The patch of target that the binder covers is a greasy groove lined with positive charge, built from helices and a short loop. The target is an HD domain-containing protein from Bacteroidota, and the binder is a three-helix minibinder of 81 residues. Every structure and every outcome described here was computed; nothing was measured at the bench.

Target sequence: MLERIQKFREYLDYVERHYLNVQKAWLEIKLQCNGKGFRFLDDDFVYHSIAAGVKAHDLSKLSAQEFTQYRQWFFPSEGEEKDKAAFDSAWEHHKANNDHHWQTWTKKYENHPYADAFVVEMVVDWMAMGYEFGDTPRQYYENNKDKIDLPQWAIDLMYDIFDCVCPVESN
Binder, starting design: MEELSPAAQAALNRLRRLMMKIAGLADDDDDDDDDDDEAERLFDDMERRFAELISSSDGNAMAILASFAKILDELAEMLQQ

Modelled complex:
């Protein structure tokens, strides 16, 4: 019983830490990109779309459709088997309810007039993960770009943001 | 910090009572009784009820999470004694 409680508590810690890191990353992007002509800071609709997405970020991980499946996959108690079908179902629900995943927004919303909001939320998410793993969103993209399929305009915007939040040092 | 709705607070109070029952069943060290099986079933029910509470929340999921995390910390402390 104690192990089940501890694993459940670890999952709640995981969700809470990532949520707080996302809030921190959004503040950092606003600070570092300020005054540099980005539409996502200058257009009220794009800005508030991002702010709403950041406020709701990954909260679906606590939903009935995702909670147990993610908890048992990442934080299994002793004797609890990993259920790949349950995890895959939770992952599909997560992608459908969290538009910042490039697999989702590039297929549904690429031509949306505010699609740059999804690029920014994607970078926010990668920055938040980087606070845990010690890498930058630039390093994450470059290490995974063979698996990440983005339109060129999104790549260009993303690197403009990287130049603000994780600039490459000149030698 | 947003305040929890009365419905959410009532649901958290029911979850706390359920967890105290789990602690009583699990902390009893009589080796061969059905209390451990009942504690495991009640924990499954508690996990499901927590996920339902979050899914039906009035948009205050992080406050619900923080309140429930404190309840889990209390339960873990009780079982470590």
């Amino acid at each position: 019983m104690l192990e089940r409680i501890q694993k459940f508590r670890e999952y709640l810690d995981y969700v809470e830490r990532h949520y707080l890191n996302v809030q921190k990353a959004w503040l950092e992007i606003k600070l570092q990109c300020n005054g540099k002509g980005f539409r996502f800071l200058d257009d009220d609709f794009v800005y508030h779309s991002i702010a709403a997405g950041v406020k709701a970020h990954d909260l679906s991980k606590l939903s009935a459709q995702e909670f147990t499946q993610y908890r048992q996959w990442f934080f299994p108690s002793e004797g609890e088997e990993k259920d790949k079908a349950a995890f895959d179902s939770a992952w599909e629900h997560h992608k459908a309810n969290n538009d910042h995943h490039w697999q989702t927004w590039t297929k549904k919303y690429e031509n949306h007039p505010y699609a740059d909001a999804f690029v920014v939320e994607m970078v926010v998410d990668w920055m938040a993960m980087g606070y845990e793993f010690g890498d930058t969103p630039r390093q994450y993209y470059e290490n995974n770009k063979d698996k990440i399929d983005l339109p060129q305009w999104a790549i260009d915007l993303m690197y403009d943001i990287f130049d603000c939040v994780c600039p490459v040092e000149s030698n | 910090m947003e305040e929890l709705s009365p419905a959410a607070q009532a649901a958290l109070n029911r979850l706390r009572r359920l967890m105290m029952k789990i602690a009583g069943l699990a902390d009893d060290d009589d080796d061969d009784d059905d209390d451990d099986d009942e504690a495991e079933r009640l924990f499954d029910d508690m996990e499901r009820r927590f996920a339902e509470l979050i899914s039906s929340s009035d948009g205050n999921a992080m406050a619900i999470l923080a309140s429930f995390a404190k309840i889990l910390d209390e339960l873990a402390e009780m079982l470590q004694q």

On the target, M1, L2, I5, F8, L12, V15, Y19, L59, L62 and F67 supplied most of the nonpolar surface. R4, R9 and R71 supplied positive charge, E16 a negative one, and S63 and A64 sat in a loop. The binder met this surface mainly with helices 2 and 3. In the middle of helix 2, F43, M46, E47, F50 and A51 lay along F8 and F67, while E40 and D44 paired with R4. On helix 3, M62, L65, F68 and L72 filled the groove, and D73 paired with R9. Helix 1 added only I22 and A26, both against M1. Each step below was compared with the working design, the best found so far.

The first step was E40Q, on helix 2. The interaction made by the E40Q variant was predicted to keep the strength of the working design, which stayed as it was. E40 had held the target's R4 through a salt bridge and a backbone hydrogen bond. Q40 kept the backbone bond and replaced the salt bridge with a side-chain hydrogen bond. Glutamine is polar but uncharged, and the neighboring D44 still offered R4 a negative partner, which may be why little changed.

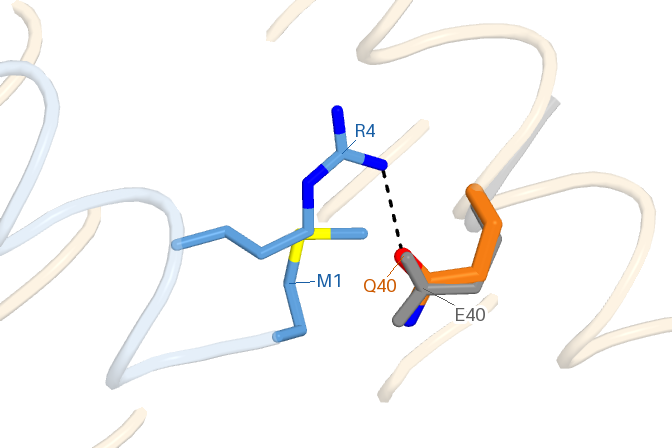
Close-up of E40Q, with the old side chain in gray, the new one in orange and the target's M1 and R4 in blue. The close-ups each come from a single predicted structure, whose polar contacts are dashed; the description keeps to bonds found in a majority of the models.

The next step joined two helix 2 substitutions, E40N/E47G. When the pair was modeled, the complex with the target was unaffected by the prediction's reckoning, and the working design stood. N40 still hydrogen-bonded to R4, without the salt bridge. E47 had lain against F8, F67 and T68, hydrogen-bonded to T68 and paired with R71; G47 kept only a slight touch on F8. M46 and F50 also lost F8, while F68 gained L12. So much lost contact at no predicted cost is not something the contacts explain.

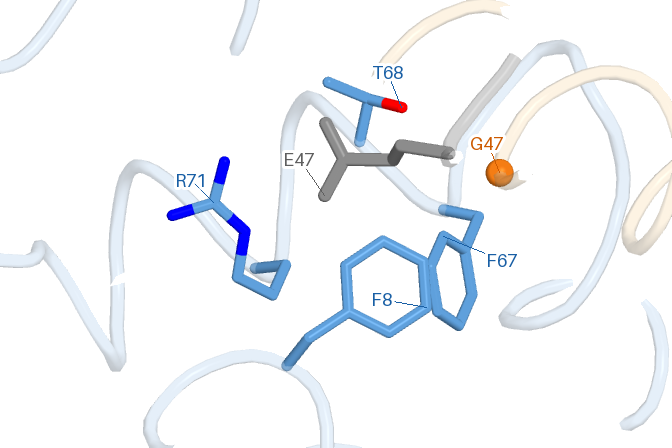
Close-up of E47G from the E40N/E47G pair, with the target's F8, F67, T68 and R71.

E47G then returned with a substitution near the end of helix 3, as E47G/Q80R. Annotation for the binder: E47G/Q80R was predicted to make it bind the target no differently, so the working design was kept. G47 had no lasting contact with the target, and R80 rested on L2 just as Q80 had. Around them, F50 gained L62 and F68 gained L12, while A26 lost M1, M46 lost F8 and E40 lost its backbone bond to R4. The gains may have offset some of the losses, though the contacts do not settle it.

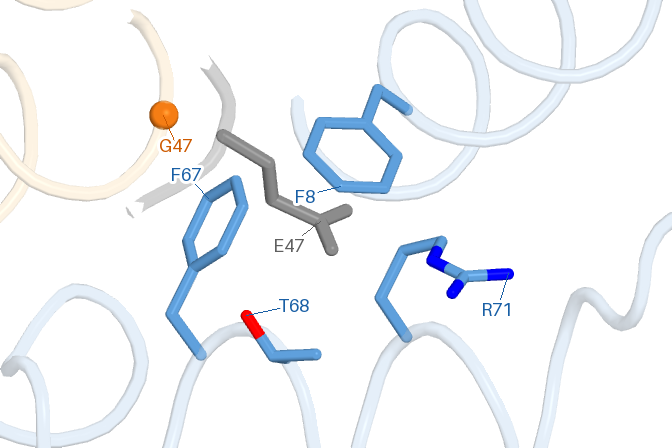
Close-up of E47G from the E47G/Q80R pair, with the target's F8, F67, T68 and R71.

Next came S55W, toward the end of helix 2. The interaction made by the S55W variant was predicted to keep the strength of the working design, which again carried forward. S55 had used its side chain to hydrogen-bond to the backbone of A64 in the target's loop. W55 gave that up and spread over L59, S60 and S63, while A51 lost its touch on A64. A large aromatic surface probably made up for the lost polar contact, but no more than that.

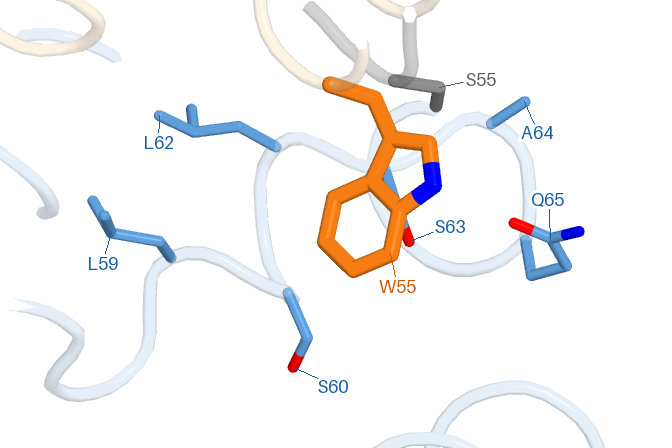
Close-up of S55W, with the target's L59, S60, L62, S63, A64 and Q65.

A51P changed the residue facing that same loop. When A51P was modeled, the complex with the target was stabilized, by a plain margin in the prediction, and A51P was carried into the working design. A51 had touched A64 and F67; P51 kept both and added S63. E47 lost its hydrogen bond to T68 but kept its other contacts. Proline offers more nonpolar surface than alanine, which likely helped against the loop.

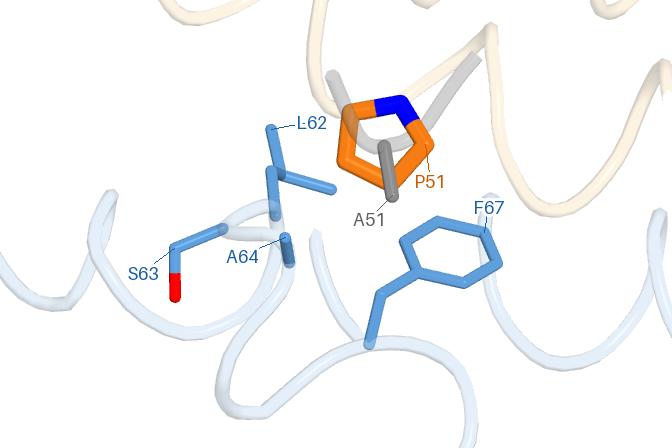
Close-up of A51P, with the target's L62, S63, A64 and F67.

With P51 in place, F43L was tried on helix 2. Annotation for the binder: F43L was predicted to make it bind the target worse, and the substitution was dropped. F43 had reached M1, R4, I5 and F8. L43 kept the first three but lost F8, and M46 and F50 let go of F8 as well. E40 gained M1 and F68 gained L12. Leucine is nonpolar but has no aromatic ring, a likely handicap beside F8.

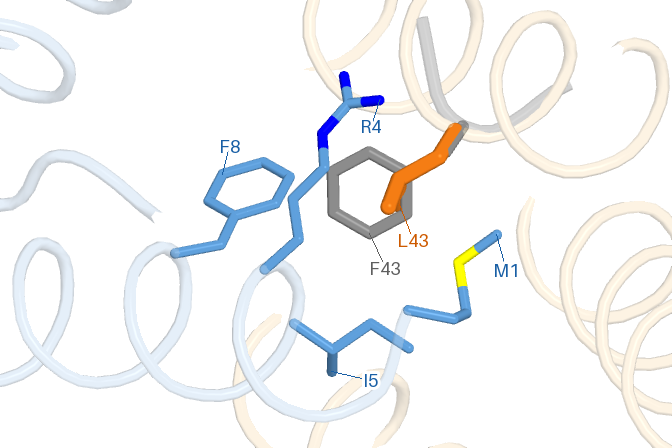
Close-up of F43L, with the target's M1, R4, I5 and F8.

L65R put a charge in the middle of helix 3. The interaction made by the L65R variant was predicted to lose a great deal of strength against the working design, which did not change. L65 had nestled among L12, V15, E16 and L62. R65 formed a salt bridge with E16 and still touched L12, but it lost V15 and L62 and came close to R9, which carries the same charge. Burying a positive charge among nonpolar residues probably cost more than one salt bridge returned.

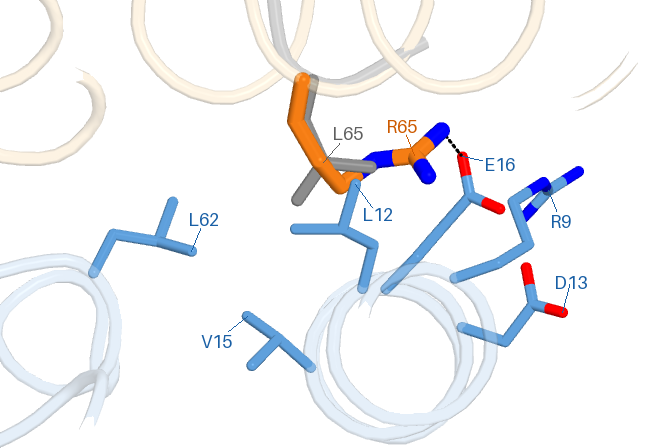
Close-up of L65R, with the target's R9, L12, D13, V15, E16 and L62.

The next pair, A26V/A39M, lay at the edge near the target's first residue. When it was modeled, the complex with the target was destabilized according to the prediction, and the pair was set aside. A26 had rested on M1, and V26 no longer did. Position 39 grazed M1 both before and after. E47 gained a salt bridge with R4 but lost T68. Valine's extra bulk may have fitted poorly beside M1, but the two substitutions were not separated.

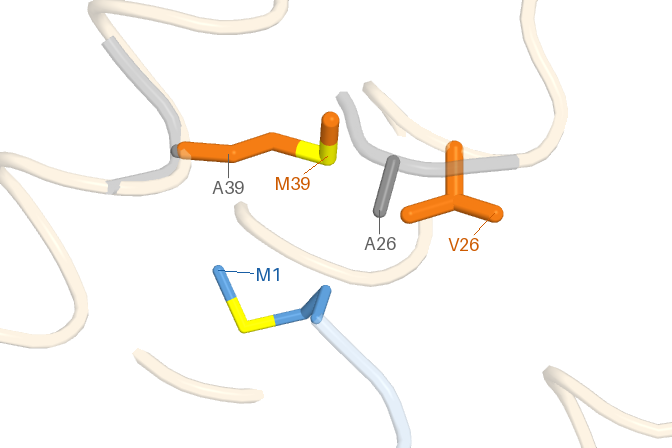
Close-up of A26V and A39M, with the target's M1.

F43M/D44R changed two neighbors on helix 2. Annotation for the binder: F43M/D44R was predicted to make it bind the target worse, so the working design held. M43 touched the same four residues as F43: M1, R4, I5 and F8. D44, however, had made a salt bridge with R4, and R44 set two positive charges near each other. E47 picked up a salt bridge with R4, yet E40 lost its backbone bond there. Like charges probably contributed, although the loss of the aromatic ring could have too.

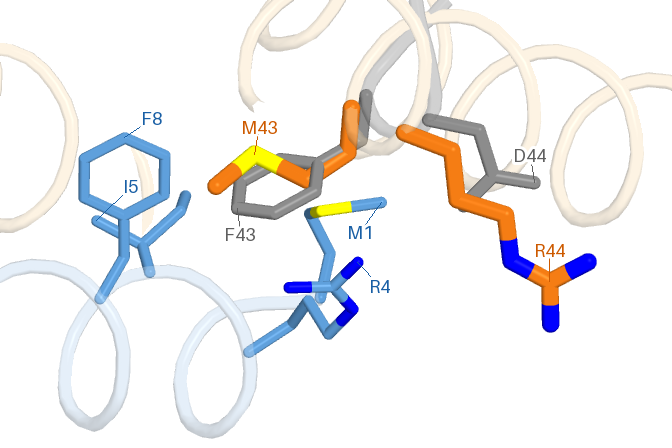
Close-up of F43M and D44R, with the target's M1, R4, I5 and F8.

E40W then placed a large aromatic side chain over R4. The interaction made by the E40W variant was predicted to lose much of its strength against the working design, and E40 was retained. W40 lay against M1 and R4 but had neither the salt bridge nor the backbone bond of E40. A26 also lost M1, and E47 lost T68. Since E40Q had done without the charge at no predicted cost, the size of tryptophan is the likelier problem.

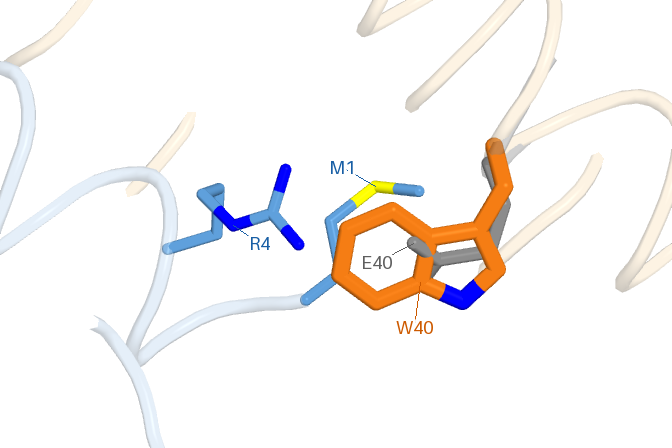
Close-up of E40W, with the target's M1 and R4.

The same position was next cut back to a methyl group with E40A. When E40A was modeled, the complex with the target was unaffected as far as the prediction could tell, and the working design stayed. A40 kept the backbone hydrogen bond to R4 and lost the salt bridge. This suggests that the side chain at 40 added little, perhaps because D44 still paired with R4.

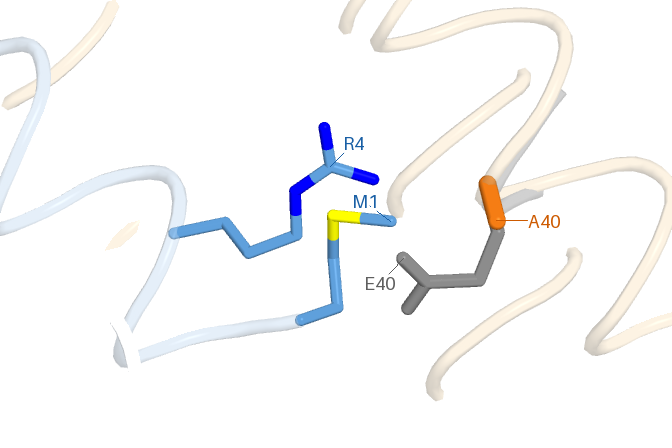
Close-up of E40A, with the target's M1 and R4.

A66G/A76K altered two residues at the fringe of helix 3. Annotation for the binder: A66G/A76K was predicted to make it bind the target no differently, and neither was adopted. Position 66 only grazed E16 before and after. A76 had brushed L2 and I5, and K76 brushed Q6 as well. Contacts this slight probably had little to give or lose.

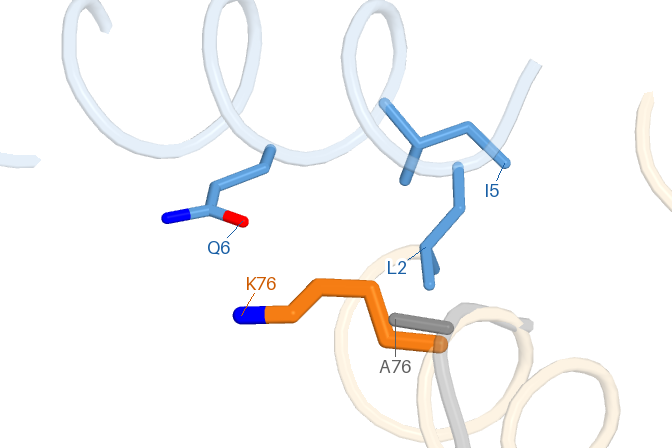
Close-up of A76K from the A66G/A76K pair, with the target's L2, I5 and Q6.

K21R was a substitution on helix 1. The interaction made by the K21R variant was predicted to keep the strength of the working design, which was left alone. Neither K21 nor R21 made a lasting contact with the target, and both carry a positive charge, so a neutral result is unsurprising.

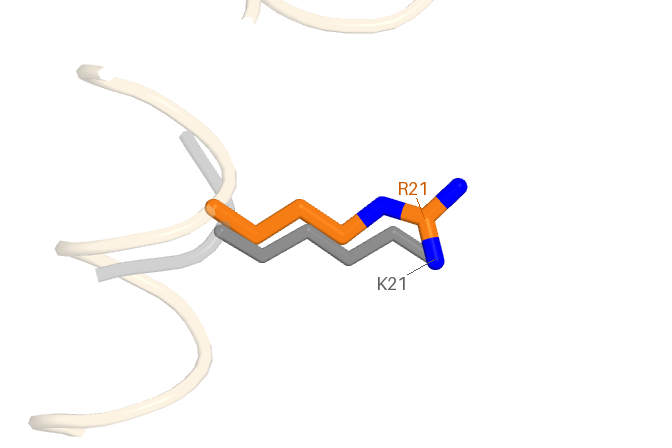
Close-up of K21R, with no target residue near enough to be drawn.

E47D/M62Q touched two positions well inside the interface. When the pair was modeled, the complex with the target was strongly destabilized in the prediction, and the working design remained. E47 had covered F8, F67 and T68 and paired with R71, while M62 had lain on Y19 and L59. Neither new side chain could be placed reliably, so its contacts cannot be read. Polar glutamine is a doubtful match for that nonpolar spot, but the shares of the two were not isolated.

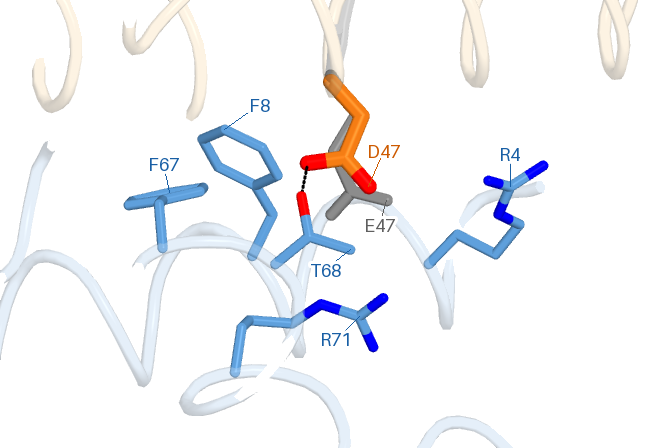
Close-up of E47D from the E47D/M62Q pair, with the target's R4, F8, F67, T68 and R71.

E47G was then tried alone, now alongside P51. Annotation for the binder: E47G was predicted to make it bind the target worse, and E47 was kept. G47 lost the contacts with F8, F67 and T68 and the salt bridge with R71, leaving a backbone-to-backbone hydrogen bond with A64. The binder also shifted on the target: D35 and D36 gained contacts at M1 and R4, while D44 lost its salt bridge with R4. Glycine has no side chain to fill the gap, a likely cost here, though the two earlier pairs with G47 had shown none before A51P.

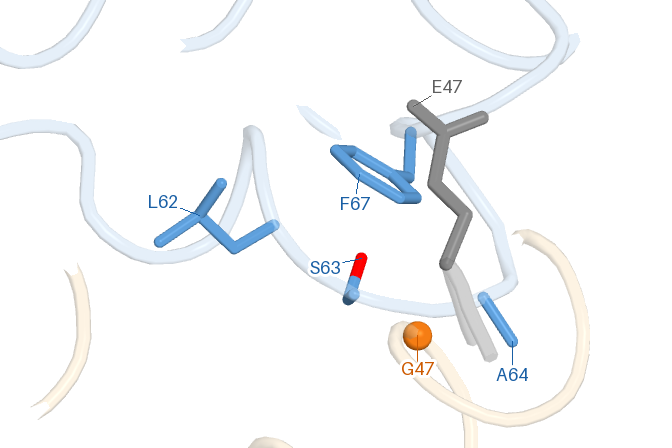
Close-up of E47G, the old binder laid onto the new pose, with the target's L62, S63, A64 and F67.

E47D/P51I changed position 47 again, together with the proline. The interaction made by the E47D/P51I variant was predicted to lose a great deal of strength against the working design, so both original residues stayed. D47 touched A64 and Q65 in place of E47's partners, and I51 lost the contacts P51 had made with S63, A64 and F67. The pose moved, and I22 and A26 came away from M1. Aspartate's shorter side chain may have struggled to reach R71, but the pair does not show which substitution did the harm.

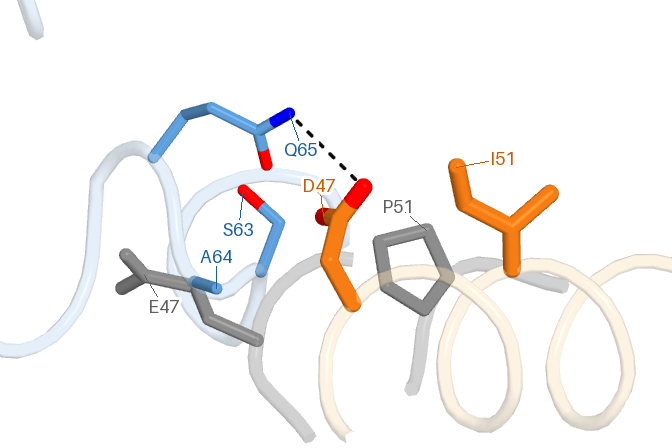
Close-up of E47D and P51I, the old binder laid onto the new pose, with the target's S63, A64 and Q65.

A11G/E40Q paired a helix 1 substitution with one seen before. When it was modeled, the complex with the target was stabilized, again by a plain margin in the prediction, and both substitutions entered the working design. Q40 kept the backbone hydrogen bond to R4 and traded the salt bridge for a side-chain hydrogen bond. Position 11 had no lasting contact with the target before or after. E40Q had been neutral in the starting design and A11G was never tried alone, so the contacts do not explain the gain.

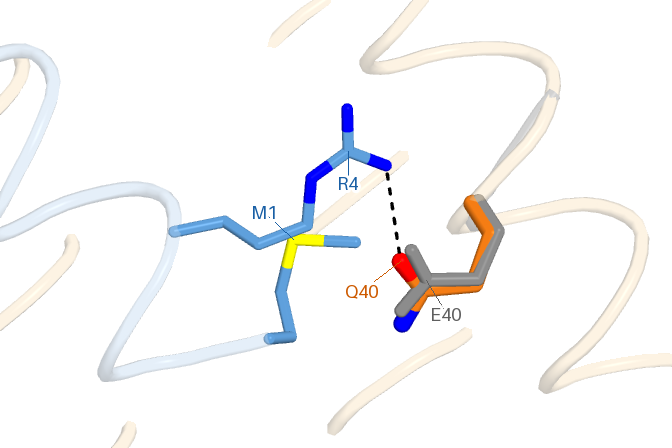
Close-up of E40Q from the A11G/E40Q pair, with the target's M1 and R4.

A63L/L65R brought arginine back to helix 3. Annotation for the binder: A63L/L65R was predicted to make it bind the target far worse, and the pair was rejected. R65 again formed a salt bridge with E16 and again came near R9; this time it kept L12 and L62 but lost V15. Position 63 made no lasting contact either way. The repeated result fits the earlier inference that a charge suits this greasy spot badly.

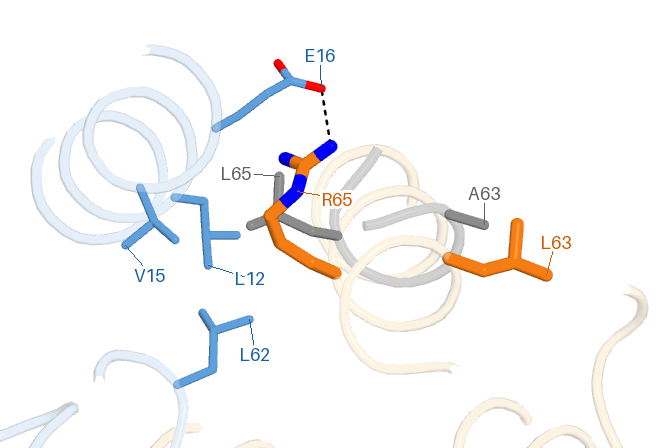
Close-up of A63L and L65R, with the target's L12, V15, E16 and L62.

The best design overall was therefore the one carrying A11G, E40Q and A51P, predicted to bind far better than the starting design.

Final design: MEELSPAAQAGLNRLRRLMMKIAGLADDDDDDDDDDDEAQRLFDDMERRFPELISSSDGNAMAILASFAKILDELAEMLQQ

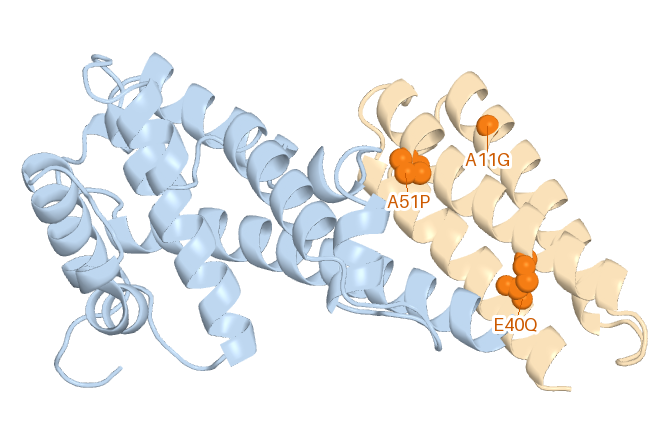
The whole final complex, target in pale blue and binder in pale orange, with the side chains that differ from the start shown as orange spheres.

What this target wants from a binder, as far as the predictions go, is a nonpolar core with well-placed acids around it. They favor leucine at 65, among L12, V15, E16 and L62, and count strongly against arginine there. They favor phenylalanine at 43, against M1, I5 and F8: leucine was worse, and so was methionine, though only alongside D44R. An acid at 44 suits R4, and arginine beside it is best avoided, with the same caveat. Position 40 tolerates glutamine or alanine, but not tryptophan. At 47, glutamate is the safest choice once P51 is present, since it covers F8 and F67 and reaches R71; the aspartate results were poor but always came with a second substitution. Proline at 51 is the clearest single gain, against S63, A64 and F67. Methionine at 62 and alanine at 26 look worth keeping, though each was tested only within a pair. Whether any of these designs truly binds remains unknown.